The target is the ribosomal silencing factor RsfS.

Target sequence: MEVVEIAKIAQQALEDKMGEDIKVLDLKGISNIADYFVIASGNNVNHLRAMADEVEQKLFKVGVKLHHSEGYSVATWILLDFGNILVHLFNKEQREFYSLDHLWGDAKNV

Starting minibinder sequence: MSARERFRRRLRRELRRETRLFVRRTLRLRRELAESGSERERRRIEAALARAYRDYARFVRRMRRLQ

Predicted complex (target, then binder):
């Protein structure tokens, strides 16, 4: 399975849970930190946790294992590390403050 | 494996580690901010958040130049 297809499955999982402002950033040629970032906003702690759970569940079904996570319990910024894909889930305040879109801003939206 | 490939793998590990540490530090500082009882303490924590972001952004830019 191509890594871009994995990123699209994560995107779909976030859409299915009503994630907001969902972006898939292609980092190949920009940084070797990952092939893709998948970034989304959620409304509250329970919403962010539900989004994270759905991403993990859908990727697990296609053989993509979660290697590490940060921030699931506090759920204002959740990082899910799937190897070549990093998923960043923010509440709306943190999304605007940290501007990961701008920090990695020469990456193309997929 | 060539020296260039070993170097790039080291950079990848550093980027991933520092990103995880930055997220963790941010979460800790935000919790402290929510629990702060004085304006002076809140300003101190907000300054620490700003410094952490600047340091992380500088680190990312440096690592991208080295690739």

Binding was never measured, and every structure and effect described here comes from computational prediction.

## Variant 1

Problem: How does p.Thr26Asn, in the binder's first helix, compare with the starting design?

Solution: It scores far above the start and becomes the current lead. Thr26 rested against the target's Trp77 and Tyr98. Asn26 keeps the Trp77 contact and hydrogen-bonds to the target's Gln94. Its amide probably suits a site where polar partners border an aromatic ring.

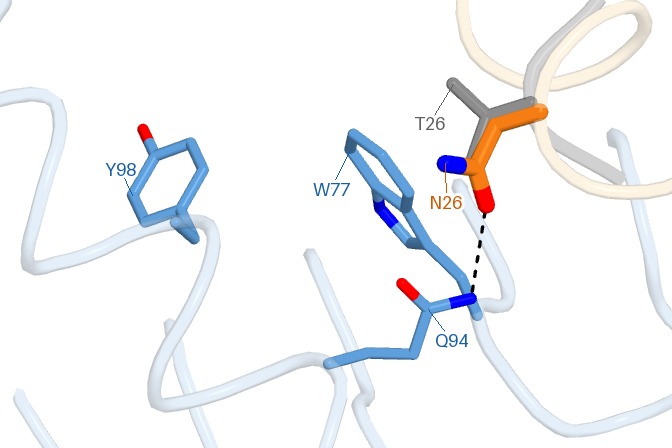
Binder mutation p.Thr26Asn with Trp77, Gln94 and Tyr98, showing the old side chain in gray, the new in orange and target residues in blue. The close-ups each come from a single predicted structure, whose polar contacts are dashed; some don't hold up in repeat predictions, and the text doesn't count them.

## Variant 2

Problem: What does p.Gln67Gly do at the binder's C-terminus?

Solution: The modelled interaction gets weaker, so Gln67 stays. Glutamine hydrogen-bonded to the target backbone at Ile30 and Asn32 and touched Ser31, whereas glycine only grazes Ile30. The binder's Arg8 and Arg12 also lose hold of Asn32. New contacts further along the first helix apparently cannot compensate for the looser grip on this target loop.

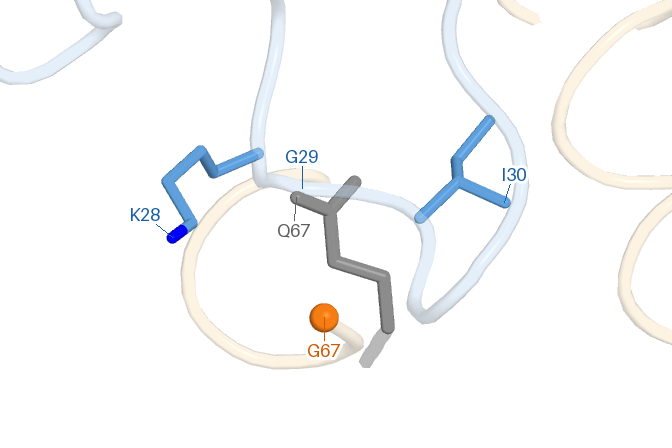
Mutation p.Gln67Gly near the target's Lys28, Gly29 and Ile30, with the old binder laid onto the new pose.

## Variant 3

Problem: What follows from adding a hydroxyl in the first helix with p.Phe22Tyr?

Solution: This variant scores above the current lead and replaces it. The ring still lies against the target's Trp77, and Tyr22 adds a hydrogen bond to the backbone of the target's Tyr98. Gaining a polar anchor without giving up aromatic packing is the likely benefit.

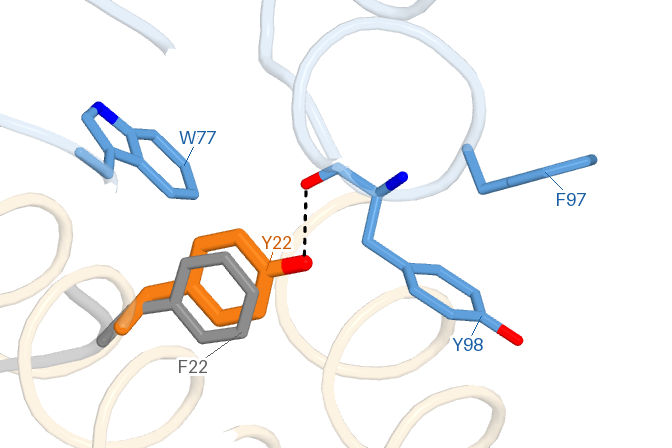
Mutation p.Phe22Tyr beside the target's Trp77, Phe97 and Tyr98.

## Variant 4

Problem: How does p.Tyr22Phe/p.Gln67Lys, which changes the first helix and the C-terminus, fare?

Solution: The modelled interaction gets much weaker, and neither mutation is kept. Phe22 packs against the target's Trp77 and Tyr98 but cannot make the tyrosine's hydrogen bond. Lys67 touches the target's Gly29 and Ile30 without glutamine's backbone bonds, and the binder's Arg12 and Arg16 lose backbone bonds too. The drop exceeds the earlier gain from Tyr22, suggesting that both mutations cost something.

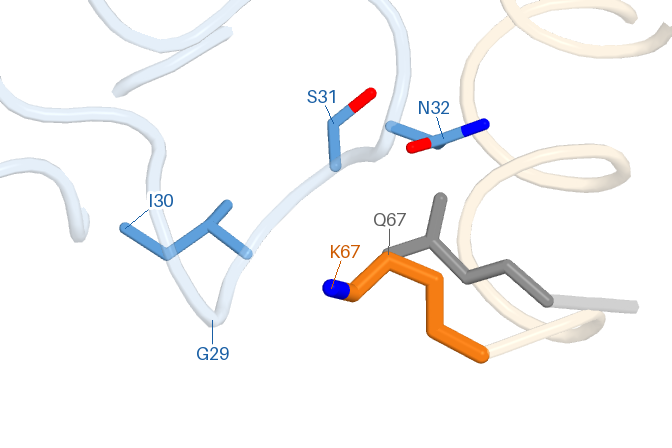
Mutation p.Gln67Lys with the target's Gly29, Ile30, Ser31 and Asn32.

## Variant 5

Problem: What is the effect of p.Ala50Glu in the binder's second helix?

Solution: It scores about level with the current lead, which retains Ala50. Both alanine and glutamate lean on the target's Tyr98. The carboxylate finds no new partner, so the added length and charge seem tolerated but unused.

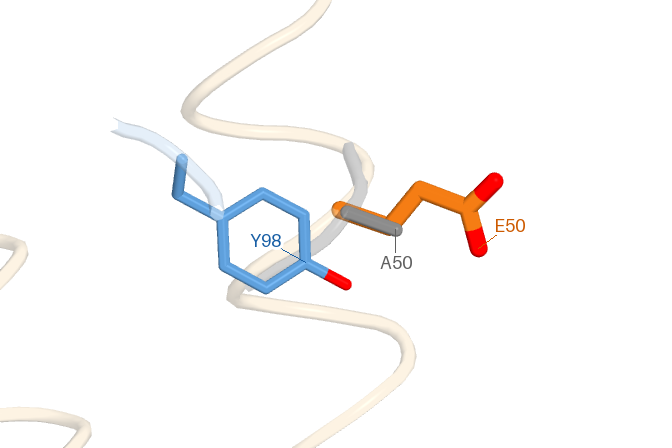
Mutation p.Ala50Glu next to the target's Tyr98.

## Variant 6

Problem: What happens when p.Arg24Asp reverses a charge in the first helix?

Solution: The variant scores far below the current lead and is dropped. Arg24 lay against the target's Glu70 and formed a salt bridge with it. Asp24 puts a negative charge near that same carboxylate, probably turning attraction into repulsion.

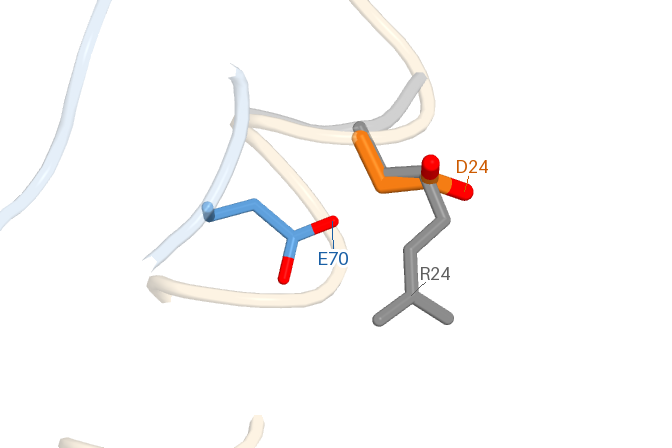
Mutation p.Arg24Asp and the target's Glu70.

## Variant 7

Problem: How does the design respond to p.Asn26Ala in the first helix?

Solution: The modelled interaction becomes much weaker, and Asn26 remains. In the current lead, asparagine sits against the target's Trp77. With alanine the binder cannot be placed reliably, so no new contacts can be read. Since threonine also did worse here, the amide's reach and polarity probably both matter.

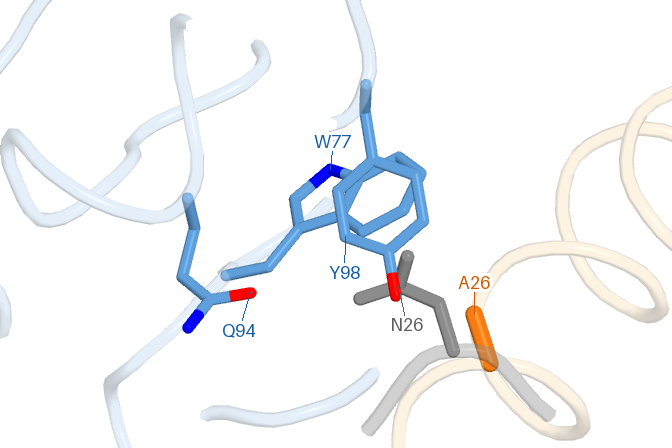
Mutation p.Asn26Ala with the target's Trp77, Gln94 and Tyr98.

## Variant 8

Problem: Where does p.Arg12Gln/p.Gln67His, in the first helix and at the C-terminus, leave the design?

Solution: It scores far below the current lead, and both mutations are discarded. Arg12 hydrogen-bonded to the target's Asn84 and to the backbone of Asn32 and Gly83, while Gln12 merely touches Asn32 and Ile33. His67 rests on the target's Gly29, Ile30 and Ser31 without glutamine's backbone bonds. Losing this polar network plausibly explains the fall, though the blame cannot be divided.

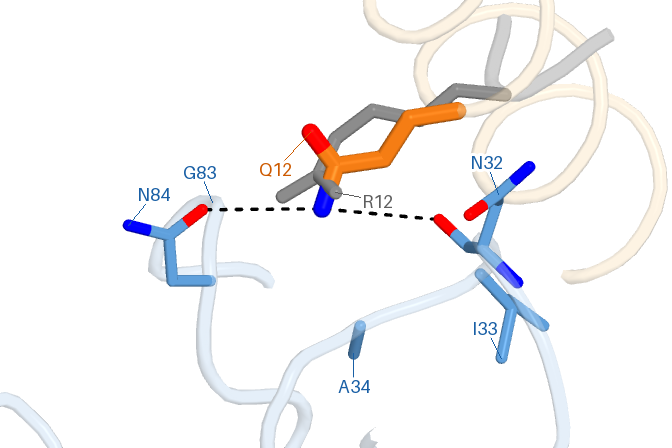
Mutation p.Arg12Gln among the target's Asn32, Ile33, Ala34, Gly83 and Asn84.

## Variant 9

Problem: What comes of p.Glu46Tyr/p.Tyr53Gln, both in the second helix?

Solution: The modelled interaction weakens, leaving the current lead in place. Glu46 only brushed the target's Tyr98, and Tyr46 finds no lasting contact. Tyr53 packed against that same target ring, but Gln53 scarcely reaches it or Phe97. Lost aromatic packing at position 53 is the likelier cause, although neither mutation is tested alone.

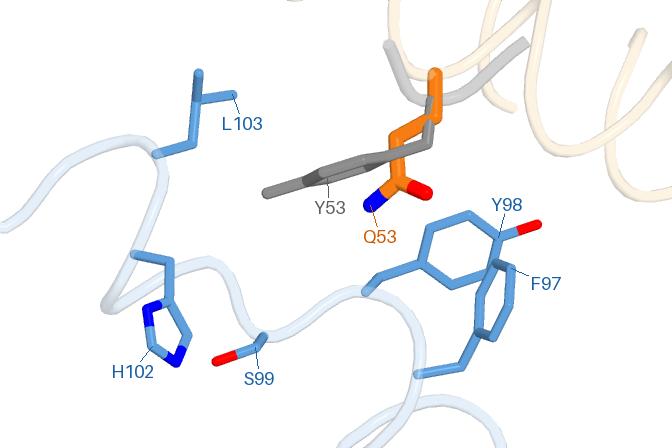
Mutation p.Tyr53Gln near the target's Phe97, Tyr98, Ser99, His102 and Leu103.

## Variant 10

Problem: How does p.Arg24Lys, in the first helix, compare with the current lead?

Solution: The two score about the same, and Arg24 is retained. Lys24 still lies against the target's Glu70, though without arginine's salt bridge. A long, positive side chain near this acid may therefore be enough, whatever its exact geometry.

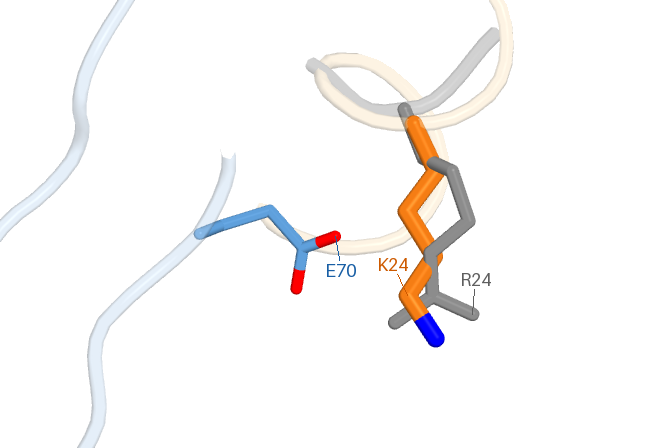
Mutation p.Arg24Lys and the target's Glu70.

## Variant 11

Problem: What does p.Leu11Arg/p.Leu27Phe do in the first helix?

Solution: It makes the modelled interaction much weaker and is not carried forward. Leucine and arginine at position 11 both just skim the target's Asn32. Leu27 packed against the target's Trp77, while Phe27 meets Val74 instead, and the binder's Arg64 loses the target's Ile30 and Ser31. The bulky ring may fit poorly, but these contacts neither explain so large a drop nor single out one mutation.

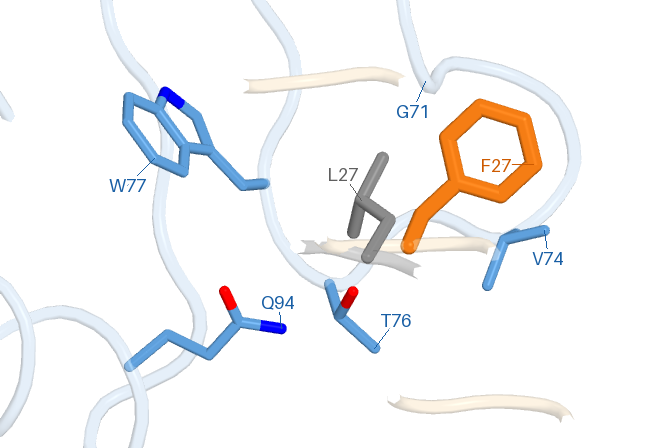
Mutation p.Leu27Phe with the target's Gly71, Val74, Thr76, Trp77 and Gln94.

## Variant 12

Problem: What results from removing a first-helix charge with p.Arg30Met?

Solution: The variant scores below the current lead, so Arg30 stays. Arginine lay across the target's Gln94 and Tyr98, whereas methionine touches only Gln94. The longer side chain, with its flat, charged tip, probably covers this polar and aromatic patch better.

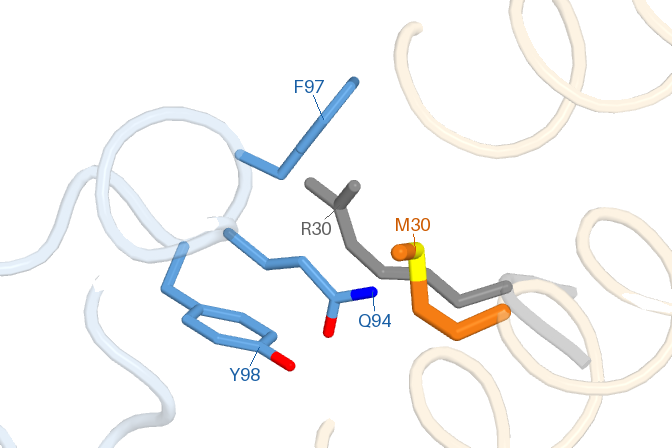
Mutation p.Arg30Met beside the target's Gln94, Phe97 and Tyr98.

## Variant 13

Problem: How does p.Arg24His in the first helix fare?

Solution: The modelled interaction is much weaker, and the mutation is set aside. Arginine's salt bridge to the target's Glu70 disappears, and His24 makes no stable target contact. The binder's Arg12 and Arg16 also lose backbone bonds to the target's Asn32 and Ile33, respectively. Shorter and mostly neutral, histidine seems to lack the reach and charge that arginine and lysine share.

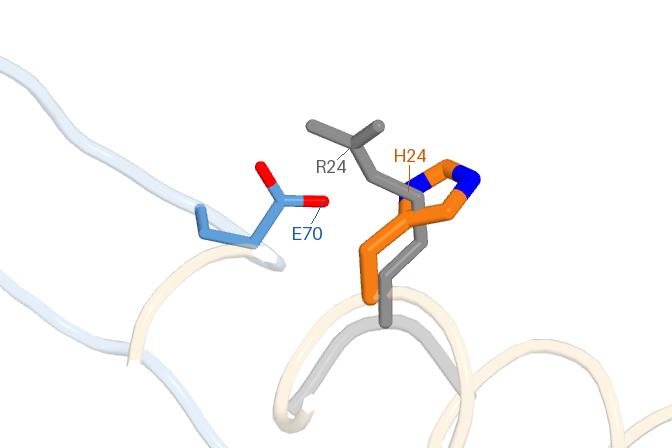
Mutation p.Arg24His and the target's Glu70.

## Variant 14

Problem: What is the outcome of p.Arg8Asn/p.Leu15Tyr in the first helix?

Solution: It scores above the current lead and takes over, with both mutations. Asn8 only grazes the target's Asn32, losing the backbone hydrogen bond of Arg8. Leu15 touched just the target's Ile33, but Tyr15 also reaches Phe37, Leu86 and Trp104. The binder's Arg12 gains a salt bridge to the target's Asp35, while it and Arg16 give up some backbone bonds. Fuller coverage of the hydrophobic patch is a plausible cause, though Tyr15 is not tested alone.

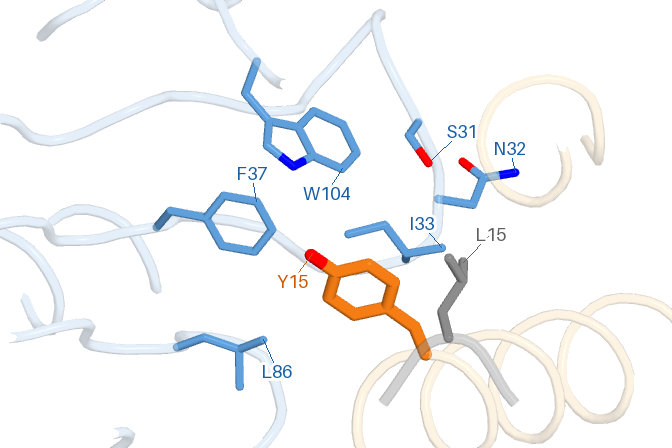
Mutation p.Leu15Tyr among the target's Ser31, Asn32, Ile33, Phe37, Leu86 and Trp104.

## Variant 15

Problem: How does p.Asn8Thr/p.Leu27Asn, also in the first helix, change the prediction?

Solution: The modelled interaction gets stronger, and the pair enters the current lead. Thr8, like Asn8, hardly meets the target's Asn32. Leu27 by now only skimmed the target around Val74 and Trp77, whereas Asn27 hydrogen-bonds to the target's Thr76 and the backbone of Trp77. This suggests that the site favors a compact polar group, although a contribution from Thr8 cannot be excluded.

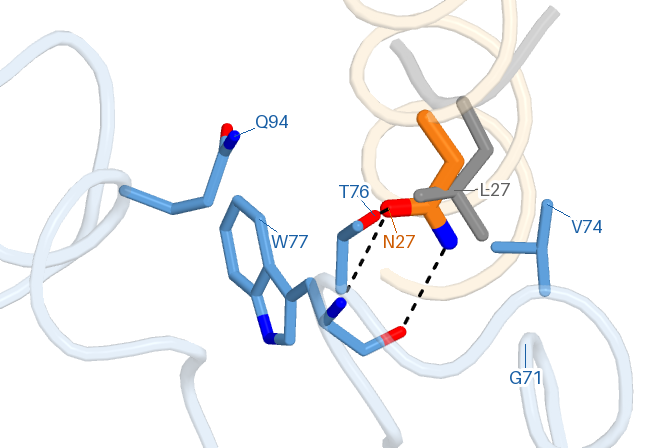
Mutation p.Leu27Asn with the target's Gly71, Val74, Thr76, Trp77 and Gln94.

## Variant 16

Problem: What happens with p.Arg24Glu/p.Leu49Asn, one mutation in each helix?

Solution: The variant scores below the current lead and is not kept. Glu24 still touches the target's Glu70 but cannot form arginine's salt bridge. Asn49 loses leucine's packing against the target's Tyr98, and the binder's Arg20 leaves the target's His68. Either mutation could be responsible, though the result fits the apparent preference for positive charge at position 24.

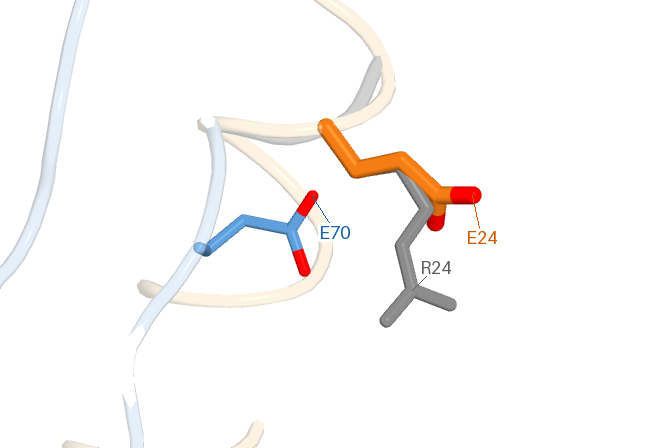
Mutation p.Arg24Glu and the target's Glu70.

## The final design

The best design overall is variant 15. It carries p.Arg8Thr/p.Leu15Tyr/p.Phe22Tyr/p.Thr26Asn/p.Leu27Asn, scores far above the start and has a confidently predicted interface.

Final sequence: MSARERFTRRLRREYRRETRLYVRRNNRLRRELAESGSERERRRIEAALARAYRDYARFVRRMRRLQ

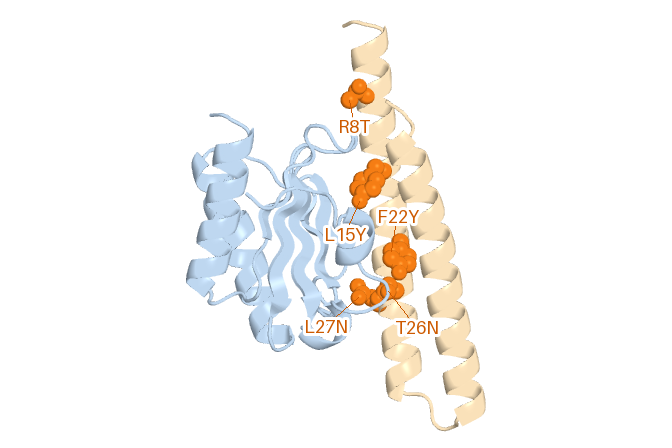
The whole final complex, with the target in pale blue, the binder in pale orange and side chains that differ from the start as orange spheres.

## What RsfS wants from a binder

The predictions favor a first helix that combines packing with hydrogen bonds around the target's Trp77. Binder positions 22 and 26 have the clearest support, from single mutations: tyrosine and asparagine both lie against Trp77 and, in the final model, bond to the backbone of the target's Tyr98. Paired mutations point to asparagine at 27, for the target's Thr76 and Trp77 backbone, and tyrosine at 15, for the hydrophobic patch of Ile33, Phe37, Leu86 and Trp104.

Long, positive side chains are favored around this core. Position 24 takes arginine or lysine opposite the target's Glu70, and Arg30 reaches the target's Gln94. The binder's Arg12, Arg16 and Arg64 pair with the target's Asp35, Asp81 and Asp106, respectively, though none was varied alone. On the second helix, Leu49 and Tyr53 cover the target's Tyr98, while position 50 tolerates alanine or glutamate.

The predictions argue against an acid or histidine at binder position 24, alanine at 26, methionine at 30 and, less certainly, phenylalanine at 27 or glutamine at 12 or 53. Every variant that replaced Gln67 also scored lower, although that residue is not among the final model's main contacts.